User: The target is a HicB-like antitoxin domain-containing protein from Achromobacter: MQTAKWDFQIAQPERDGDEWRIGYTLISPIAGVPSESIAIDERFHSAHGAIAEATRLAQIHIADLNGEAPTFERPSDSEVPFDKDQRF

The starting design is a 92-residue minibinder: GRRETYVFAFNADGSPRMKRPDAPAPARFLLARSEKRQQLLSFDSGFIVIFRDEDRDGRWTVTAWYADSDGRAEATIDADPNARPVRFTFAR

Folding the sequences together gives this model.
Amino acid sequence: MQTAKWDFQIAQPERDGDEWRIGYTLISPIAGVPSESIAIDERFHSAHGAIAEATRLAQIHIADLNGEAPTFERPSDSEVPFDKDQRF
Amino acid sequence: GRRETYVFAFNADGSPRMKRPDAPAPARFLLARSEKRQQLLSFDSGFIVIFRDEDRDGRWTVTAWYADSDGRAEATIDADPNARPVRFTFAR
């Protein structure tokens, strides 16, 4: 039984006048089945908002393709840890 | 104008990390994380960072820019805590 799963990538948001547009790519786990780019038909008032909606839609889409419950993230009150310089 | 520097590296547990040495406080953000292909950070300031490992070889491409800006910075970094950090500087 195969358990390979679809994944996603969020496209870079693109400016359209004072608005933003965005899409996402579904990454196929199956040889011979191509990955697919999805354009979102909505326009957004910020790049951050575009990314948030694209992420939500992509997560729903791959959950449906994988036969799983969707995972939703965001936006978060959590902070990105800004570590002090470490020895590199 | 003012210059903003961002430093990118990986932690020992394989997670990416980012810092801005001059930043006064952490910023609010959205993280869009796919399995091993993309980790995207989006800040409400319009700053965007994308880590990508398209080839699944542990060498990530890091692309960073402000959404309203034409300029983008991009480099490759190993997902290795001992690898040399990547540093981008933006004029704001």
């Amino acid at each position: 039984m195969q358990t390979a799963k679809w994944d996603f990538q969020i496209a870079q948001p693109e400016r359209d006048g004072d608005e933003w547009r965005i899409g996402y790519t579904l990454i196929s786990p199956i040889a011979g089945v191509p990955s697919e780019s999805i354009a979102i038909d909505e326009r957004f008032h910020s790049a951050h908002g575009a990314i948030a909606e694209a992420t939500r839609l992509a997560q729903i889409h791959i959950a449906d393709l994988n036969g799983e419950a969707p995972t939703f993230e965001r936006p978060s009150d959590s902070e990105v840890p800004f570590d002090k310089d470490q020895r590199f | 104008g003012r210059r903003e520097t961002y430093v990118f590296a990986f932690n020992a547990d394989g997670s990416p990390r980012m810092k801005r040495p001059d930043a006064p406080a952490p910023a609010r953000f959205l993280l869009a994380r796919s399995e091993k292909r993309q980790q995207l950070l989006s800040f409400d300031s319009g700053f965007i960072v994308i880590f990508r490992d398209e080839d699944r070889d542990g060498r990530w491409t890091v692309t960073a820019w402000y959404a309203d800006s034409d300029g983008r910075a991009e480099a490759t970094i190993d997902a290795d805590p001992n690898a040399r950090p990547v540093r981008f500087t933006f004029a704001r």

Where does it sit?

Expert: Its strands lie against target Ile10 and the helix carrying His48, Ile51 and Thr55, while its loops reach target Asp7, Trp20 and Asp77. All structures and binding effects here are computed estimates, with no experimental test behind them.

User: What does D44F do to the binder?

Expert: Predicted affinity falls sharply. Binder Asp44, in a loop, rests against target His48, and with phenylalanine there the complex cannot be modelled reliably. A large hydrophobic ring may be a poor substitute for a small carboxylate beside histidine.

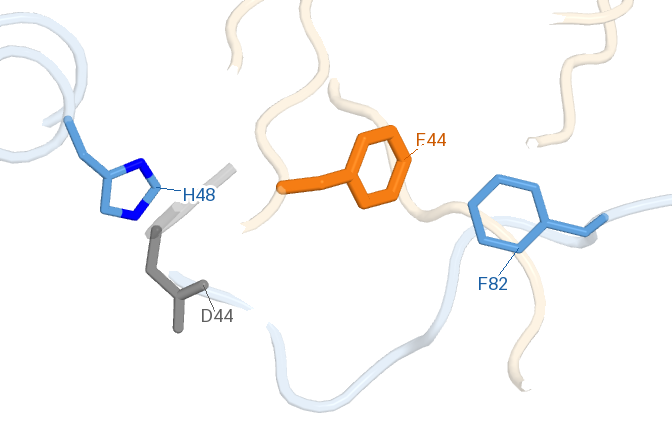
D44F overlaid on the earlier pose near target His48 and Phe82, with the old side chain gray, the new one orange and target residues blue. Each close-up shows one of several predicted models, with close polar atoms joined by dashes; the text counts only contacts that most of the models share.

User: And F43H, next door?

Expert: It comes out ahead in the prediction and becomes the working design. Either ring at this strand position only grazes target His48. The pose shifts: binder Pro26 leaves target Glu79, binder Leu30 leaves target Ile51, and binder Ser42 loses its backbone hydrogen bond to target His48. These losses do not explain the gain.

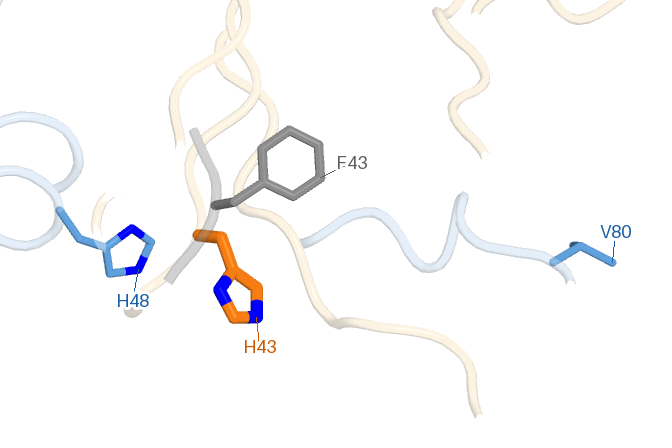
F43H beside target His48 and Val80.

User: How does R28E compare with that?

Expert: It is about level by the score, so Arg28 stays. This binder loop arginine forms a salt bridge with target Asp77, whereas glutamate finds no lasting partner. The bridge apparently contributes little.

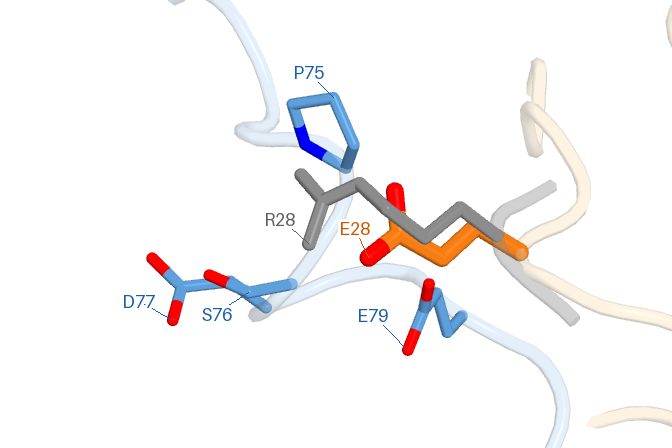
R28E with target Pro75, Ser76, Asp77 and Glu79.

User: What about A32H?

Expert: The mutation is computed to be highly unfavorable. Binder Ala32 sits on a strand against target Thr55, and the histidine variant has no dependable placement. There is probably room for a methyl group against the helix, but not for a ring.

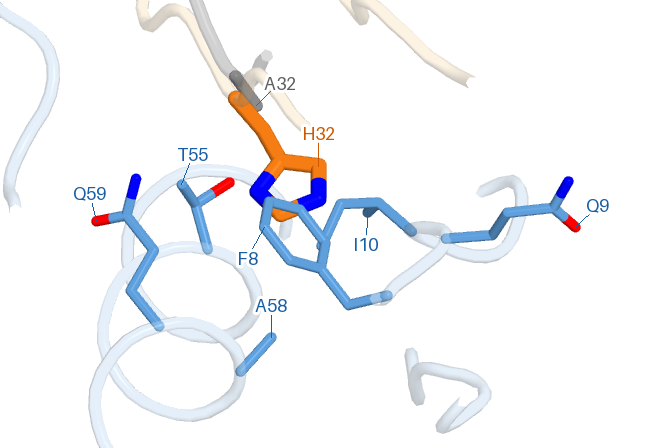
A32H overlaid on the earlier pose, near target Phe8, Ile10, Thr55 and Gln59.

User: What happens with D68Q?

Expert: It comes out far behind in the prediction. Binder loop residue Asp68 only brushes target Arg15 and Trp20, yet glutamine leaves the docking uncertain. Negative charge near that arginine may matter, though such light contact cannot establish it.

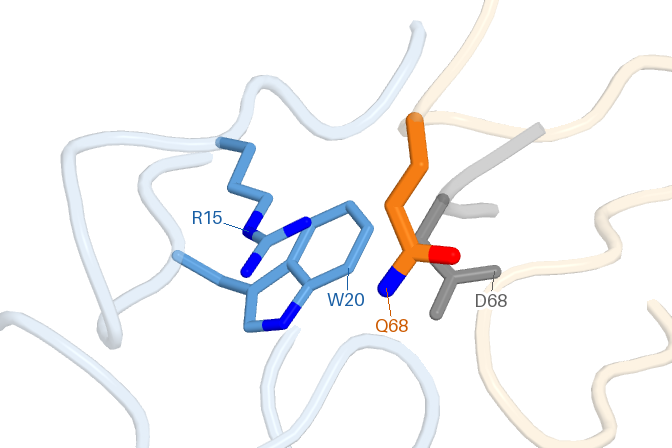
D68Q near target Arg15 and Trp20.

User: Suppose position 43 changes again, with H43N?

Expert: Predicted affinity falls, and His43 is kept. Asparagine makes a backbone hydrogen bond to target His48, which histidine only skims, but binder Asp44 loses its packing there and binder Lys19 loses its packing with target Phe82. Those losses may outweigh the new bond.

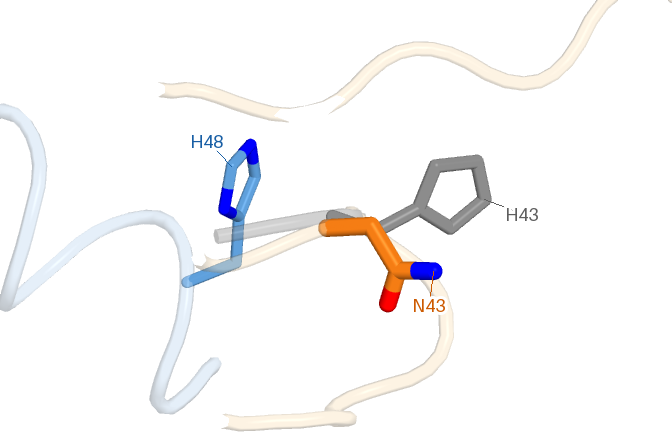
H43N next to target His48.

User: How does L41E fare?

Expert: It is far inferior by the score. Binder Leu41 has no persistent contact with the target, but glutamate leaves no trustworthy model of the complex. A charge here may disturb the strand that presents binder Leu40 and Ser42 to the target.

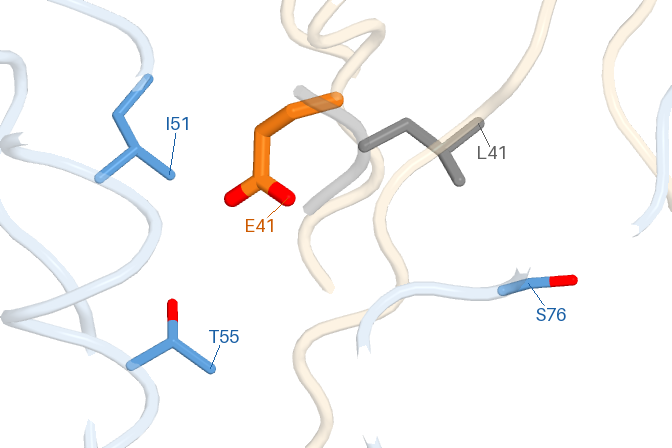
L41E with target Ile51, Thr55 and Ser76.

User: And the charge reversal E35R?

Expert: Predicted affinity rises, and Arg35 joins His43 in the working design. Like glutamate, this loop arginine lies against target Asp7 and makes a backbone hydrogen bond to it. It also reaches target Lys5, hydrogen-bonds to the backbone of target Trp6 and forms a salt bridge with target Glu68. A long, positive side chain plausibly suits these acidic neighbors, although binder Ser34 loses its hydrogen bond to the target's Phe8 backbone.

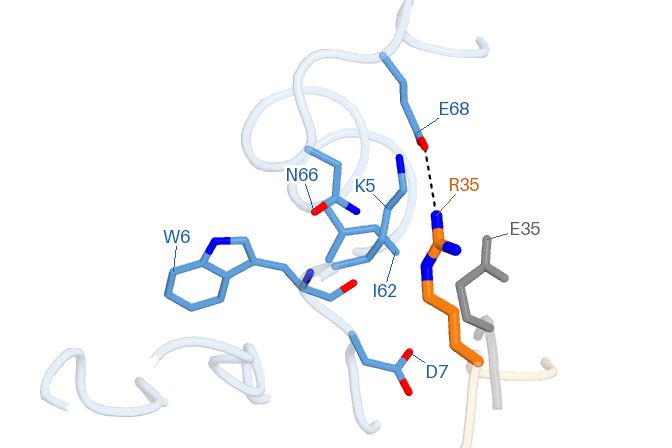
E35R among target Lys5, Trp6, Asp7 and Glu68.

User: What does R37H do in the same loop?

Expert: It is computed to be favorable and is carried forward too. Arginine only skims target Asp7, Gln9 and Ile27. Histidine hydrogen-bonds to that aspartate through both backbone and side chain, and nestles against the glutamine and isoleucine. Binder Ser34 regains its bond to target Phe8, and binder Arg35 now meets target Ile62, suggesting that the compact ring helps seat the whole loop.

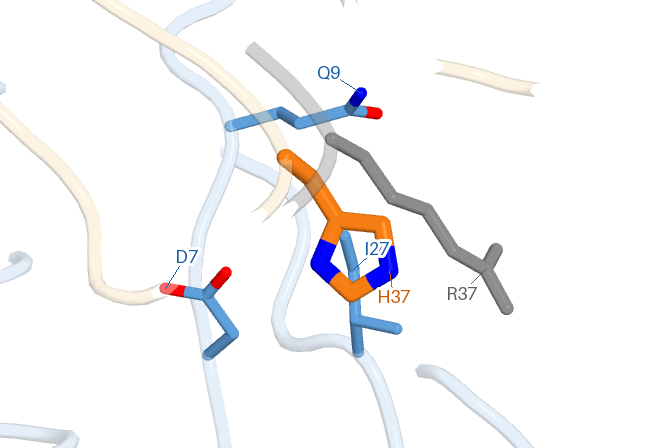
R37H with target Asp7, Gln9 and Ile27.

User: What about L41I?

Expert: The variant lands far behind in the prediction. Binder Leu41 still makes no regular target contact, yet even its isomer leaves the binding mode unresolved. Since glutamate also fares badly, leucine's particular shape may support the binder's own fold.

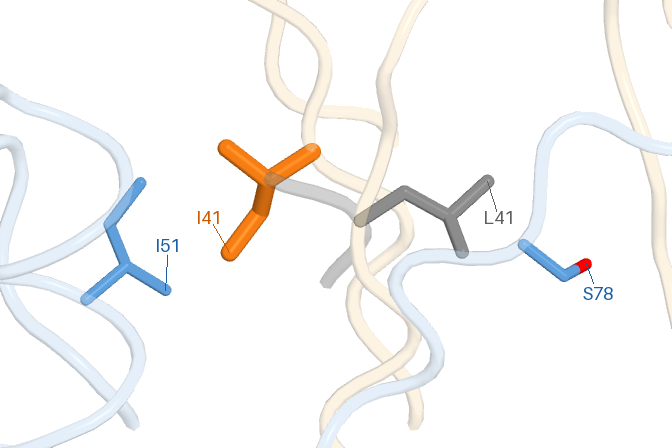
L41I near target Ile51 and Ser78.

User: How does A9I turn out?

Expert: Predicted affinity drops steeply. Ala9, on the binder's first strand, touches target Phe88, and with isoleucine no convincing arrangement emerges. The branched side chain probably crowds that target loop.

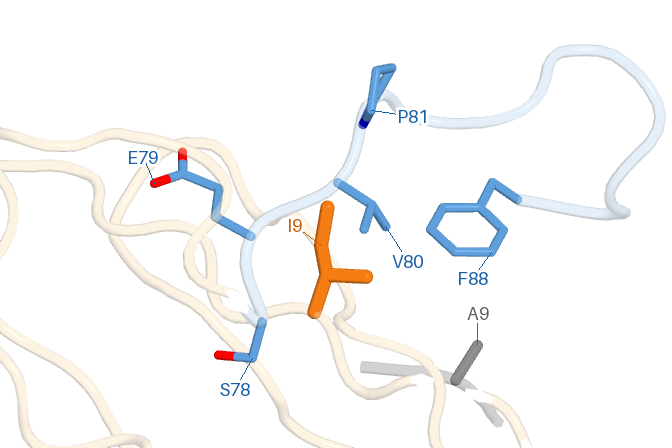
A9I overlaid on the earlier pose, near target Val80, Pro81 and Phe88.

User: And L30W?

Expert: By the score, it is greatly inferior. Binder strand residue Leu30 rests on target Ala52. Tryptophan keeps that contact and spreads over target His48, Ile51, Thr55 and Pro75, while binder Ala9 loses target Phe88. Its bulk may compromise the fit elsewhere, so broader local contact need not help.

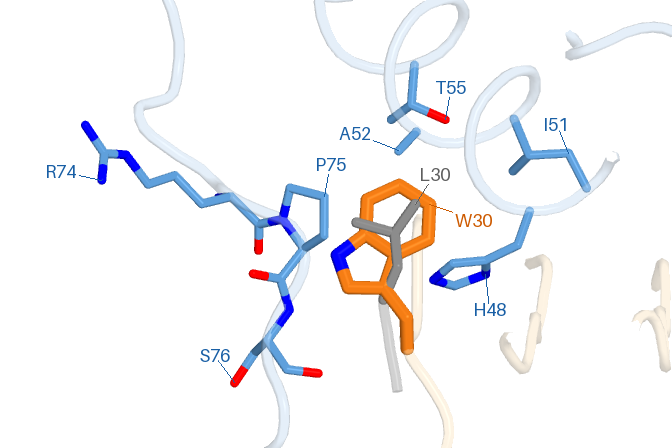
L30W among target His48, Ile51, Ala52, Thr55 and Pro75.

User: What comes of H37Y?

Expert: It is computed to be strongly unfavorable. Binder His37 bonds to target Asp7 and fits against target Gln9 and Ile27, whereas the tyrosine variant cannot be placed with certainty. Tyrosine, like the original arginine, may be too long to reproduce that geometry.

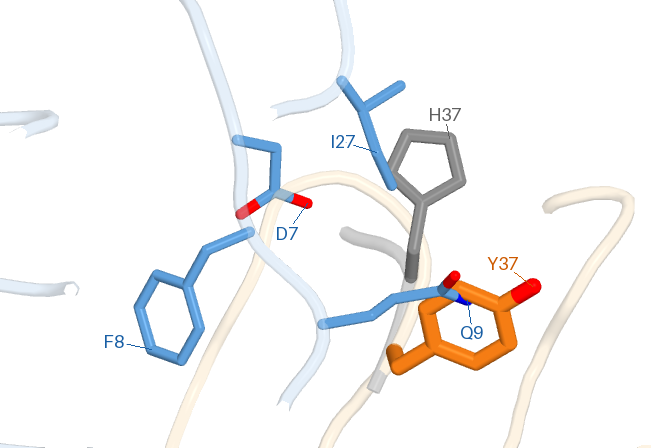
H37Y overlaid on the earlier pose, with target Asp7, Phe8, Gln9 and Ile27.

User: How about R35S?

Expert: Predicted affinity falls a long way. Binder Arg35 spans target Lys5, Asp7 and Ile62 and pairs with target Glu68, while serine yields no reliable complex. It presumably lacks both the reach and the charge.

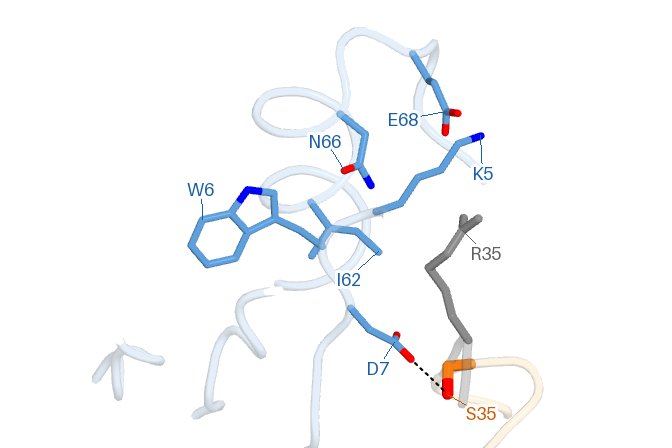
R35S among target Lys5, Asp7, Ile62 and Glu68.

User: Where does D44L stand?

Expert: Far behind the working design in the prediction. Binder Asp44 lies against target His48, and leucine, like phenylalanine, leaves the docking in doubt. Together these variants suggest that the position prefers a small polar or acidic group to a hydrophobic one.

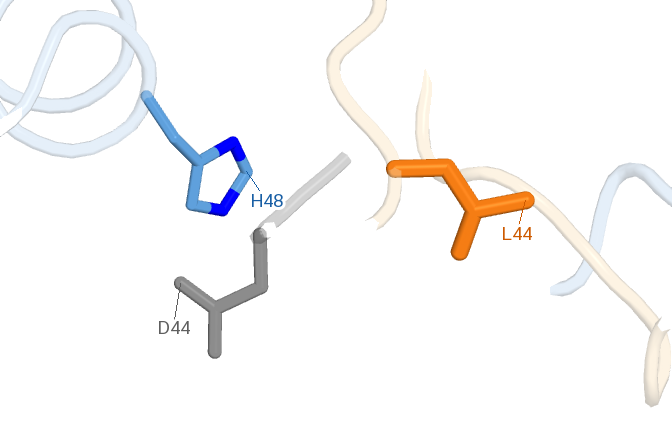
D44L overlaid on the earlier pose, beside target His48.

User: What does K19T change?

Expert: Predicted affinity is essentially unchanged, so Lys19 stays. On this binder strand, lysine hardly reaches target Phe82, while threonine settles against it. Binder Ala25 also gains target Phe82, and binder Leu30 gains target Pro75, but the added packing brings no clear computed benefit.

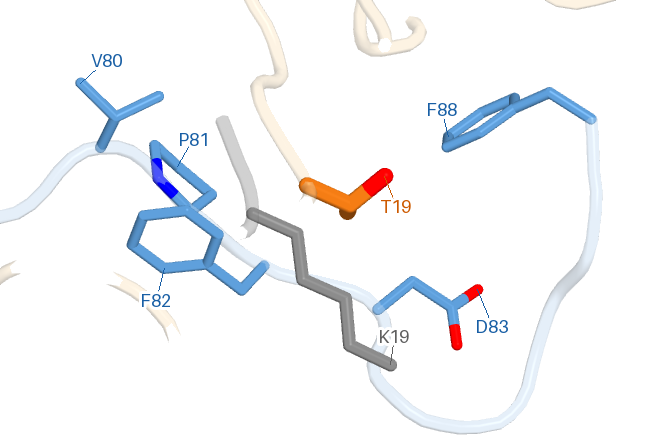
K19T near target Val80, Pro81, Phe82 and Phe88.

User: Which design is best overall?

Expert: The one carrying F43H+E35R+R37H. It is far ahead of the start in the prediction, and its interface is modelled with confidence.

Its sequence is: GRRETYVFAFNADGSPRMKRPDAPAPARFLLARSRKHQQLLSHDSGFIVIFRDEDRDGRWTVTAWYADSDGRAEATIDADPNARPVRFTFAR

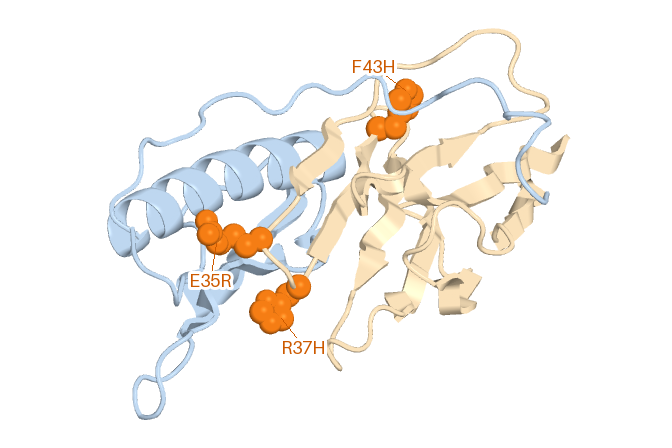
The final complex, with the target pale blue, the binder pale orange and the side chains that differ from the start as orange spheres.

User: So what does this target want from a binder?

Expert: The predictions favor a binder loop, residues 34 to 37, that hydrogen-bonds along target Asp7 and Phe8. It does best with a long, positive side chain at 35, reaching target Glu68, and a compact hydrogen-bonding ring at 37. Binder Gln38 continues the bonding to target Ile10, and hydrophobic binder Leu40 and Ile48 cover target Ile51, though no variant probes those positions.

Elsewhere on the binder, the predictions favor small alanines at 9 and 32, facing target Phe88 and Thr55, and aspartate at 44, beside target His48. They also prefer leucine at 41 and histidine at 43, despite little direct contact. They argue against extra bulk at 9, 30, 32 or 37, a short neutral residue at 35, hydrophobic groups at 44, and even a conservative swap at 41.